# Shaping a minibinder for a MazG-like family protein

How does a small helical protein grip a surface that is both oily and charged? This site on a MazG-like family protein from Bacillota is largely helical, with hydrophobic side chains among acids, bases and hydroxyls. A binder must cover the first kind while compensating the others for any water it displaces.

Target sequence: MIPGNQESGIAKNIKVIEWLKADLITSVSALFKAMLRGSEERLLDALAGLVITCYILGRRLGINFPRLDLKVEAKLRQGIDDDHEVERWYGDLSSLLNYLVEKKR

Starting binder, 66 residues: NEAREQRKKIKEFFRKLRKIAIKMYEKNMKNPALDDESKEYLKKRFEKLLENAKEIFEILDEQDAQ

Computed backbone of the complex, before any changes:
């Protein structure tokens, strides 16, 4: 009788979405603080937290993990094709795209 | 110079982020669908954002004074 919690499940999903939204904006503030005066560990924590929050928030909003991954890859390819300044100067979009593609192997 | 302009942009961003966070917080505290545990969690996250923003402004002001 899993659906017996449907209204509780809907209320829980709404709460989790609000938690994730608060986490997202607060994590941005933590990231900037870490860049200004944080340790490498706090910087890594903030970046990882942002990545995780984006995937989980997407899922709560109906975007599954593979669909988000495909969108990330598409935006990287678009940025490379548009000769984005970070790609032109450092090749970073290509490096990330190659990393993500090889990681799937 | 360029560094001072970058710091100005960061301050402006956090002023706007704070306004958004305040609106979210006020809406959530009035939401009867959120239980006390959720409101406590959201309050702690909101307070942390305000603390971080204050520290960011202090660091940037310190850098502008050098």
């Amino acid at each position: 009788m899993i659906p017996g919690n449907q209204e509780s499940g809907i209320a829980k999903n709404i709460k989790v979405i609000e938690w994730l939204k608060a986490d997202l904006i607060t994590s941005v503030s933590a990231l900037f603080k870490a860049m200004l005066r944080g340790s490498e560990e706090r910087l890594l924590d903030a970046l990882a937290g942002l990545v995780i929050t984006c995937y989980i928030l997407g899922r709560r909003l109906g975007i599954n993990f593979p669909r988000l991954d495909l969108k990330v890859e598409a935006k990287l390819r678009q940025g490379i094709d548009d000769d984005h300044e970070v790609e032109r100067w450092y090749g970073d979009l290509s490096s990330l795209l190659n990393y993500l593609v090889e990681k799937k192997r | 110079n360029e560094a001072r302009e970058q710091r100005k942009k960061i301050k402006e961003f956090f002023r706007k982020l704070r306004k958004i966070a305040i609106k979210m917080y006020e809406k959530n505290m009035k939401n009867p669908a959120l239980d006390d545990e959720s409101k406590e969690y959201l309050k702690k996250r909101f307070e942390k954002l305000l603390e971080n923003a204050k520290e960011i402004f202090e660091i940037l002001d310190e850098q502008d004074a050098q």

Every structure and outcome here is computed, and none has been tested by experiment. Each mutant is made from, and compared with, the best design so far, called the incumbent. Residues belong to the binder unless marked as the target's.

## Histidine in place of Asn52

Asn52, on helix 2, packs against target Ser29 and Lys33 and hydrogen-bonds to them. What happens when its amide becomes a ring?

Prediction: The mutant is a poorer predicted binder, and the starting design stays. No reliable complex emerges, but histidine may be the wrong shape for these hydrogen bonds.

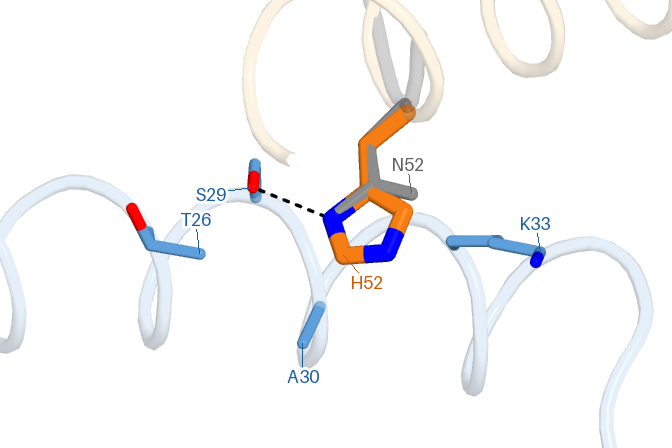
Histidine (orange) in place of Asn52 (gray), with target Thr26, Ser29, Ala30 and Lys33 in blue. In every panel, a dashed line is a polar contact in that particular model; a bond that most other predictions lack is treated as absent in the text.

## Threonine in place of Phe13, tryptophan in place of Met24

On helix 1, Phe13 touches target Val28, and Met24 lies against target Lys21 and Ile25. What comes of shrinking one and enlarging the other?

Prediction: The pair is predicted to weaken binding and is dropped. Its placement is uncertain, so lost hydrophobic cover and crowding are only possible causes.

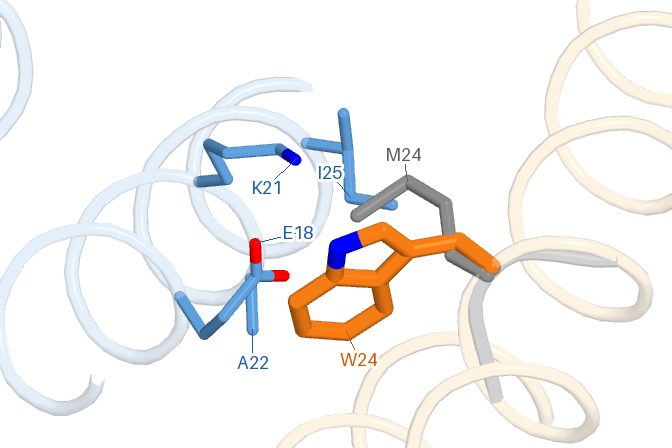
Tryptophan in place of Met24, overlaid on the incumbent's pose near target Lys21 and Ile25.

## Methionine in place of Phe13, isoleucine in place of Asp35, serine in place of Asn52

Phe13 meets target Val28, the loop's Asp35 forms a salt bridge with target Lys15, and Asn52 bonds to target Ser29 and Lys33. How do changes this widely spread add up?

Prediction: Computed binding weakens, and the incumbent stands. With no trustworthy structure, the loss cannot be traced to any one change.

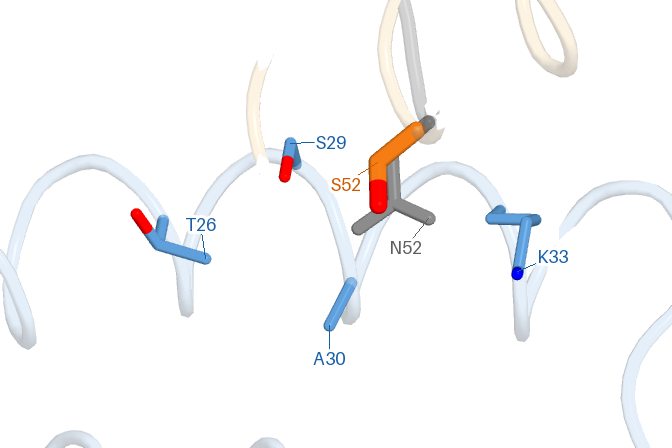
Serine in place of Asn52, overlaid on the incumbent's pose near target Ser29 and Lys33.

## Methionine in place of Phe14, histidine in place of Met24

Phe14 rests on target Ser29 and Phe32, and Met24 on target Lys21 and Ile25. How does helix 1 fare with a flexible chain at 14 and a polar ring at 24?

Prediction: This is a far better predicted binder and becomes the incumbent. His24 hydrogen-bonds to target Glu18 and touches target Lys21 and Ala22. Met14 keeps only target Ser29, but Phe13 now reaches target Phe32, and Leu17 target Val28 and Ser29. Leu42 and Ile56 lose some contact. The new bond or the repacking could explain the gain.

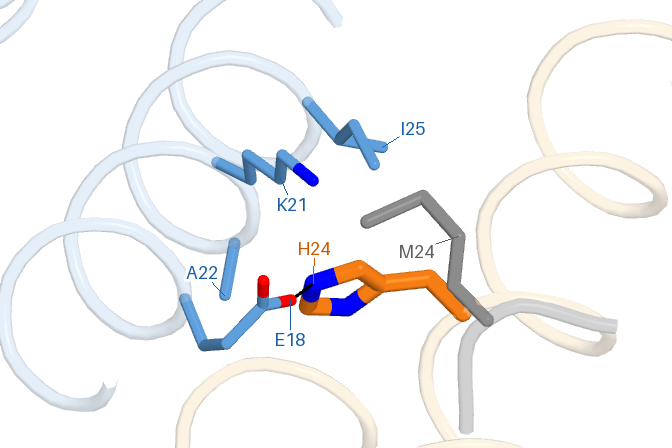
Histidine in place of Met24, with target Glu18, Lys21, Ala22 and Ile25.

## Tyrosine in place of both Glu55 and Glu62

These helix 2 glutamates form salt bridges with target Lys33 and Arg37, respectively. How do aromatic rings compare as partners for those bases?

Prediction: They are predicted to weaken binding greatly and are not kept. The bound arrangement is unresolved, though losing charge complementarity is a plausible cause.

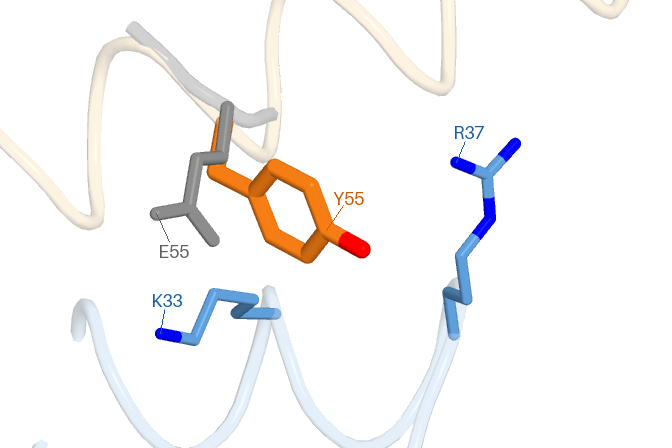
Tyrosine in place of Glu55, overlaid on the incumbent's pose near target Lys33 and Arg37.

## Arginine in place of Met14, isoleucine in place of Leu49

Met14 touches target Ser29, while Leu49 on helix 2 covers target Ile25 and Thr26. What follows from adding a charge and moving a branch point?

Prediction: A much poorer predicted binder results, so the incumbent holds. No dependable complex shows why. Arginine may be costly to bury, or isoleucine may fit less well.

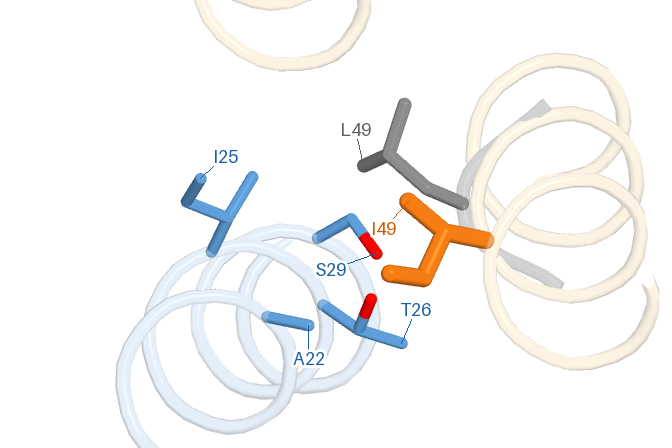
Isoleucine in place of Leu49, overlaid on the incumbent's pose near target Ile25 and Thr26.

## Methionine in place of His24, aspartate in place of Lys44, alanine in place of Leu49

His24 bonds to target Glu18, Lys44 has no lasting target contact, and Leu49 covers target Ile25 and Thr26. What if methionine returns alongside a charge reversal and a shorter side chain?

Prediction: Modelled binding weakens sharply, and the changes are discarded. Met24 meets target Lys21 and Ile25 without the hydrogen bond, Asp44 stays unengaged, and Ala49 only grazes the surface. Both the missing bond and the thinner packing may contribute.

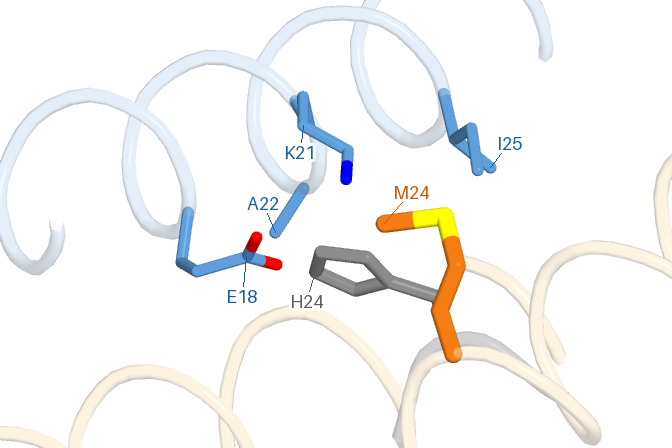
Methionine in place of His24, with target Glu18, Lys21 and Ile25.

## Histidine in place of Leu42

Leu42, on helix 2, leans against target Trp19. How does a polar aromatic ring do there?

Prediction: It is predicted to strengthen binding, giving a new incumbent. His42 touches target Glu18 as well as Trp19, and Ile20 and His24 gain contact with target Ile25. His24 now packs against target Glu18, bonding to its backbone rather than its side chain. A polar ring probably suits a spot between an acid and an indole.

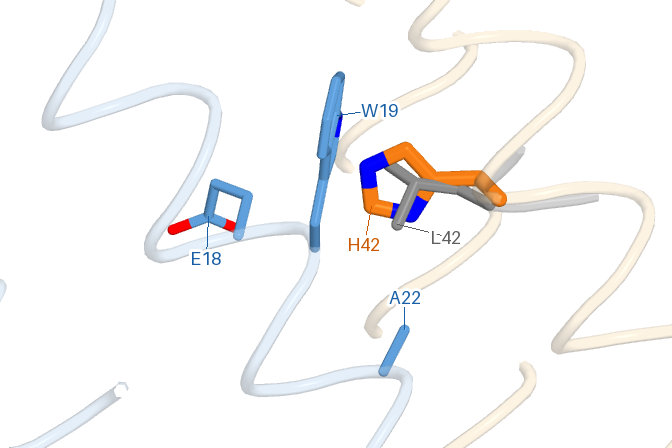
Histidine in place of Leu42, with target Glu18, Trp19 and Ala22.

## Glutamine in place of Lys9

Lys9, on helix 1, makes no persistent contact with the target. Does its charge matter?

Prediction: Expected binding is essentially unchanged, and the incumbent remains. Gln9 also stays clear of the target, which likely explains the indifference.

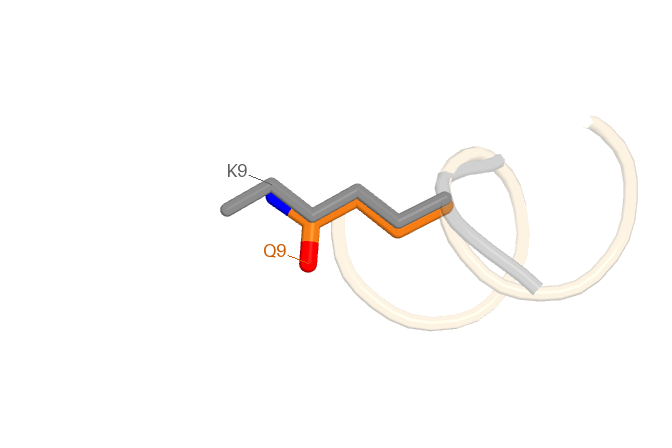
Glutamine in place of Lys9, with no target residue near enough to draw.

## Valine in place of Asn28

Asn28, on helix 1, sits against target Glu18 and hydrogen-bonds to it. What does a nonpolar side chain of similar size do?

Prediction: Valine makes a far poorer predicted binder and is set aside. It hardly reaches target Glu18. Lys27 loses its salt bridge to that acid, and His24 trades its packing and backbone bond there for a side-chain bond. Asn28 seems to organize this polar cluster.

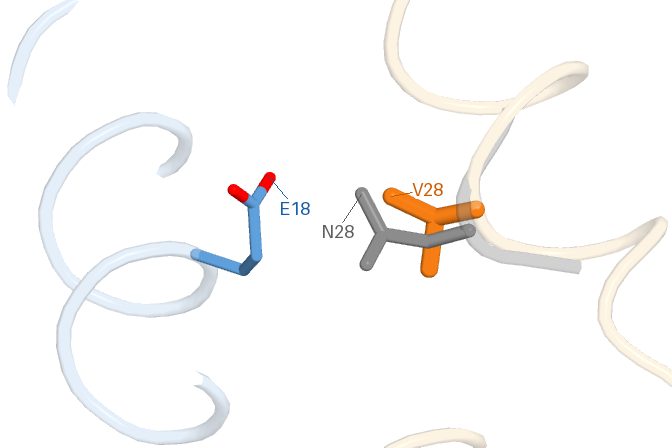
Valine in place of Asn28, beside target Glu18.

## Glycine in place of His24, histidine in place of Asn52

His24 spans target Glu18, Lys21, Ala22 and Ile25, while Asn52 bonds to target Ser29 and Lys33. What if one position loses a ring and the other gains one?

Prediction: The combination is expected to weaken binding severely and goes no further. It yields no credible complex. His52 was unfavorable alone, and glycine may add to that by removing packing and loosening the helix.

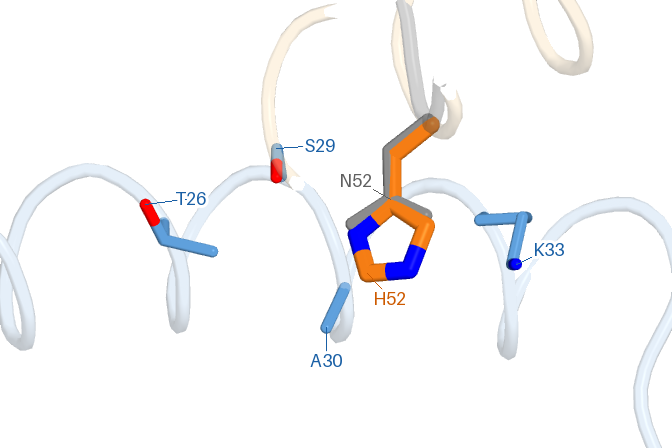
Histidine in place of Asn52, overlaid on the incumbent's pose near target Ser29 and Lys33.

## Lysine in place of His42

His42 contacts target Glu18 and Trp19. How does a flexible cation fare beside an acid and an aromatic ring?

Prediction: Computed binding is much weaker, so His42 stays. The mutant cannot be placed with confidence. Since leucine and histidine both do better, this spot may prefer compact packing to a full charge.

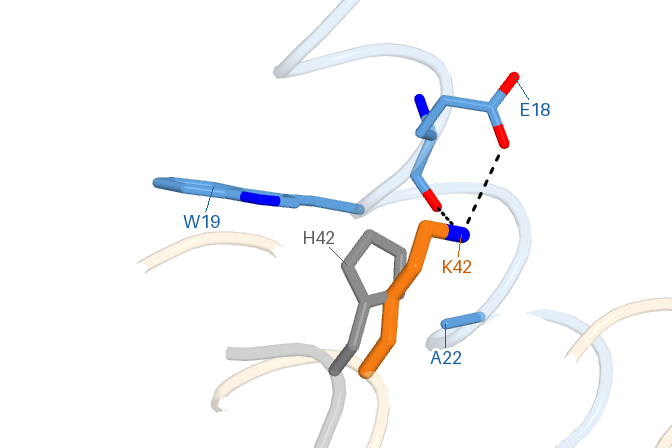
Lysine in place of His42, with target Glu18, Trp19 and Ala22.

## Glutamine in place of Lys9, glutamate in place of Lys48, valine in place of Ala53

Lys48, on helix 2, touches target Thr26 and lies near target Lys33. Neither Lys9 nor Ala53 steadily meets the target. What is the joint effect of these changes?

Prediction: The mutant is a better predicted binder and takes over as incumbent. Glu48 still touches target Thr26, without the like-charge pairing, while Gln9 and Val53 stay off the interface. Relieved repulsion is a likely reason, although Val53 could act within the binder.

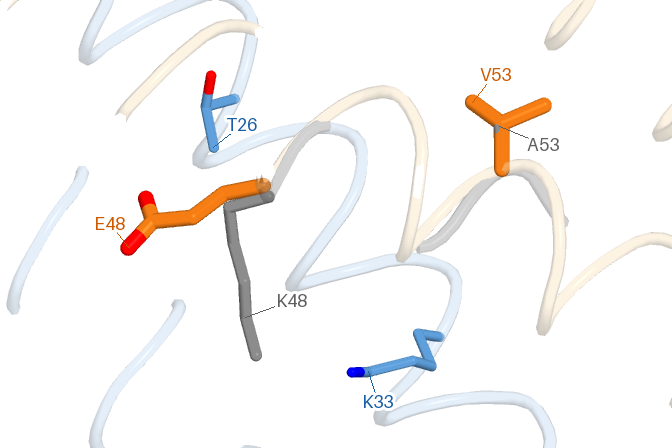
Glutamate in place of Lys48 and valine in place of Ala53, with target Thr26 and Lys33.

## Leucine in place of His24, histidine in place of Asp35

His24 bonds to the backbone of target Glu18. Asp35 pairs with target Lys15 but also lies near target Glu7. How does the balance shift without that ring and that acid?

Prediction: These changes are predicted to weaken binding substantially, and neither is retained. Leu24 touches only target Lys21 and Ala22, and His35 just brushes target Lys15. Glu37 loses its salt bridge to target Lys15, and Ser38 its hydrogen bond to target Trp19. New packing by Ile10 and Leu34 apparently cannot compensate.

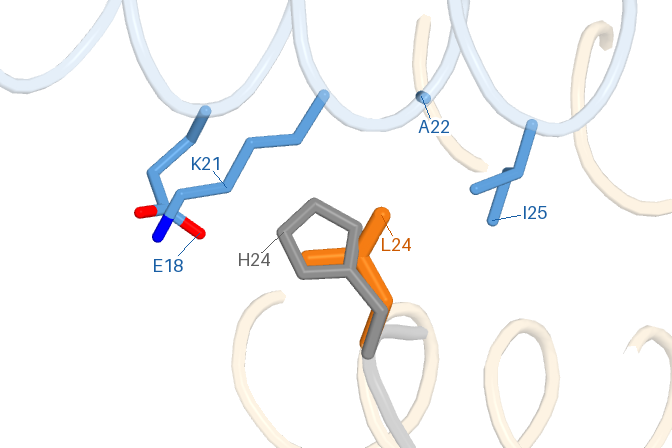
Leucine in place of His24, with target Glu18, Lys21, Ala22 and Ile25.

## Lysine in place of His42, phenylalanine in place of Arg45

His42 lies against target Glu18 and Trp19. Arg45 touches target Ala22, pairs with target Asp23 and has a backbone hydrogen bond with target Thr26. Can ring and charge trade places?

Prediction: The result is a far poorer predicted binder, leaving the incumbent in place. There is no reliable structure to interpret. Lys42 alone was very unfavorable, so the effect of Phe45 is unknown.

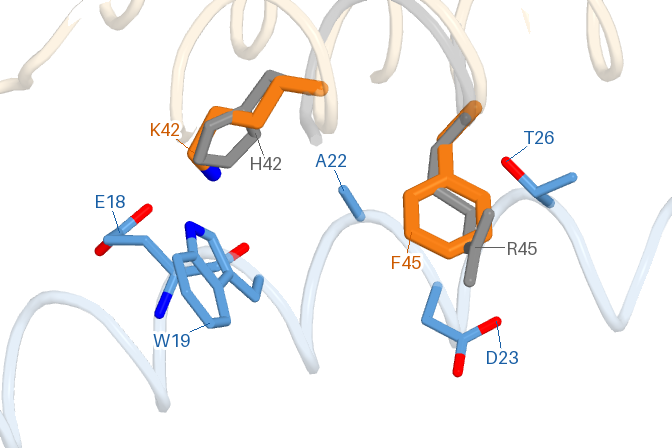
Lysine in place of His42 and phenylalanine in place of Arg45, with target Glu18, Trp19, Asp23 and Thr26.

## Arginine in place of Asn28, isoleucine in place of Asn52

Asn28 hydrogen-bonds to target Glu18, and Asn52 to target Ser29 and Lys33. How do a cation and a hydrocarbon compare with these amides?

Prediction: Modelled binding weakens greatly, so both asparagines stay. Arg28 forms a salt bridge with target Glu18 but approaches target Lys21, and His24 loses its hold on that glutamate. Ile52 touches target Ser29, Ala30 and Lys33 without hydrogen bonding. The new ion pair probably cannot repay these losses.

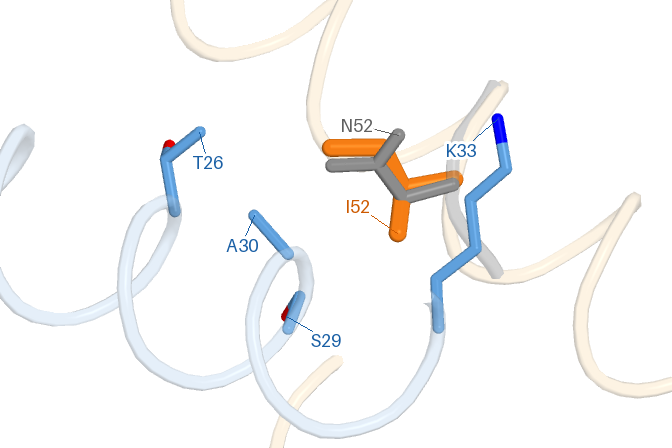
Isoleucine in place of Asn52, with target Ser29, Ala30 and Lys33.

## What does this target want from a binder?

The best design overall carries Gln9, Met14, His24, His42, Glu48 and Val53, and is a far better predicted binder than the start.

Final sequence: NEAREQRKQIKEFMRKLRKIAIKHYEKNMKNPALDDESKEYHKKRFEELLENVKEIFEILDEQDAQ

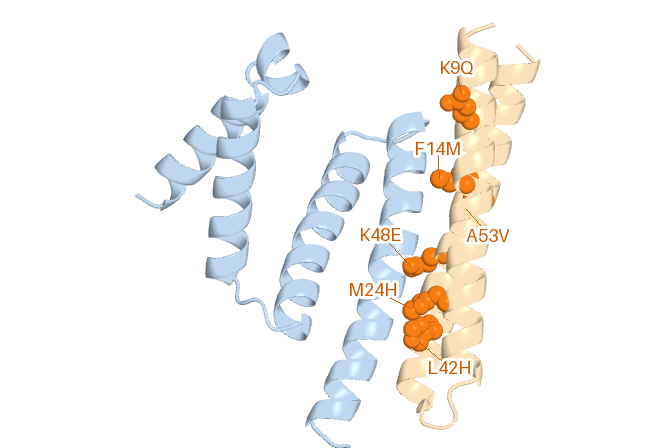
The final complex, with the target pale blue, the binder pale orange and side chains that differ from the start as orange spheres.

The predictions favor a hydrophobic strip with closely fitted polar groups around it. Phe13, Met14, Leu17, Ile20, Leu49, Ile56, Ile59 and Leu60 cover target Ile25, Val28, Phe32 and Leu36. Around target Glu18 and Trp19, compact polar side chains are preferred: histidines at 24 and 42 and asparagine at 28. Another asparagine, at 52, suits target Ser29 and Lys33.

The favored charges complement the target's, with Asp35 and Glu37 facing target Lys15, Arg45 facing target Asp23, and Glu55 and Glu62 facing target Lys33 and Arg37.

Single changes argue against valine at 28, lysine at 42 and histidine at 52. Less certainly, since the changes came in groups, the predictions also favor avoiding a nonpolar residue at 24, a positive charge at 48, a small residue at 49, and the loss of acids that pair with the target's bases.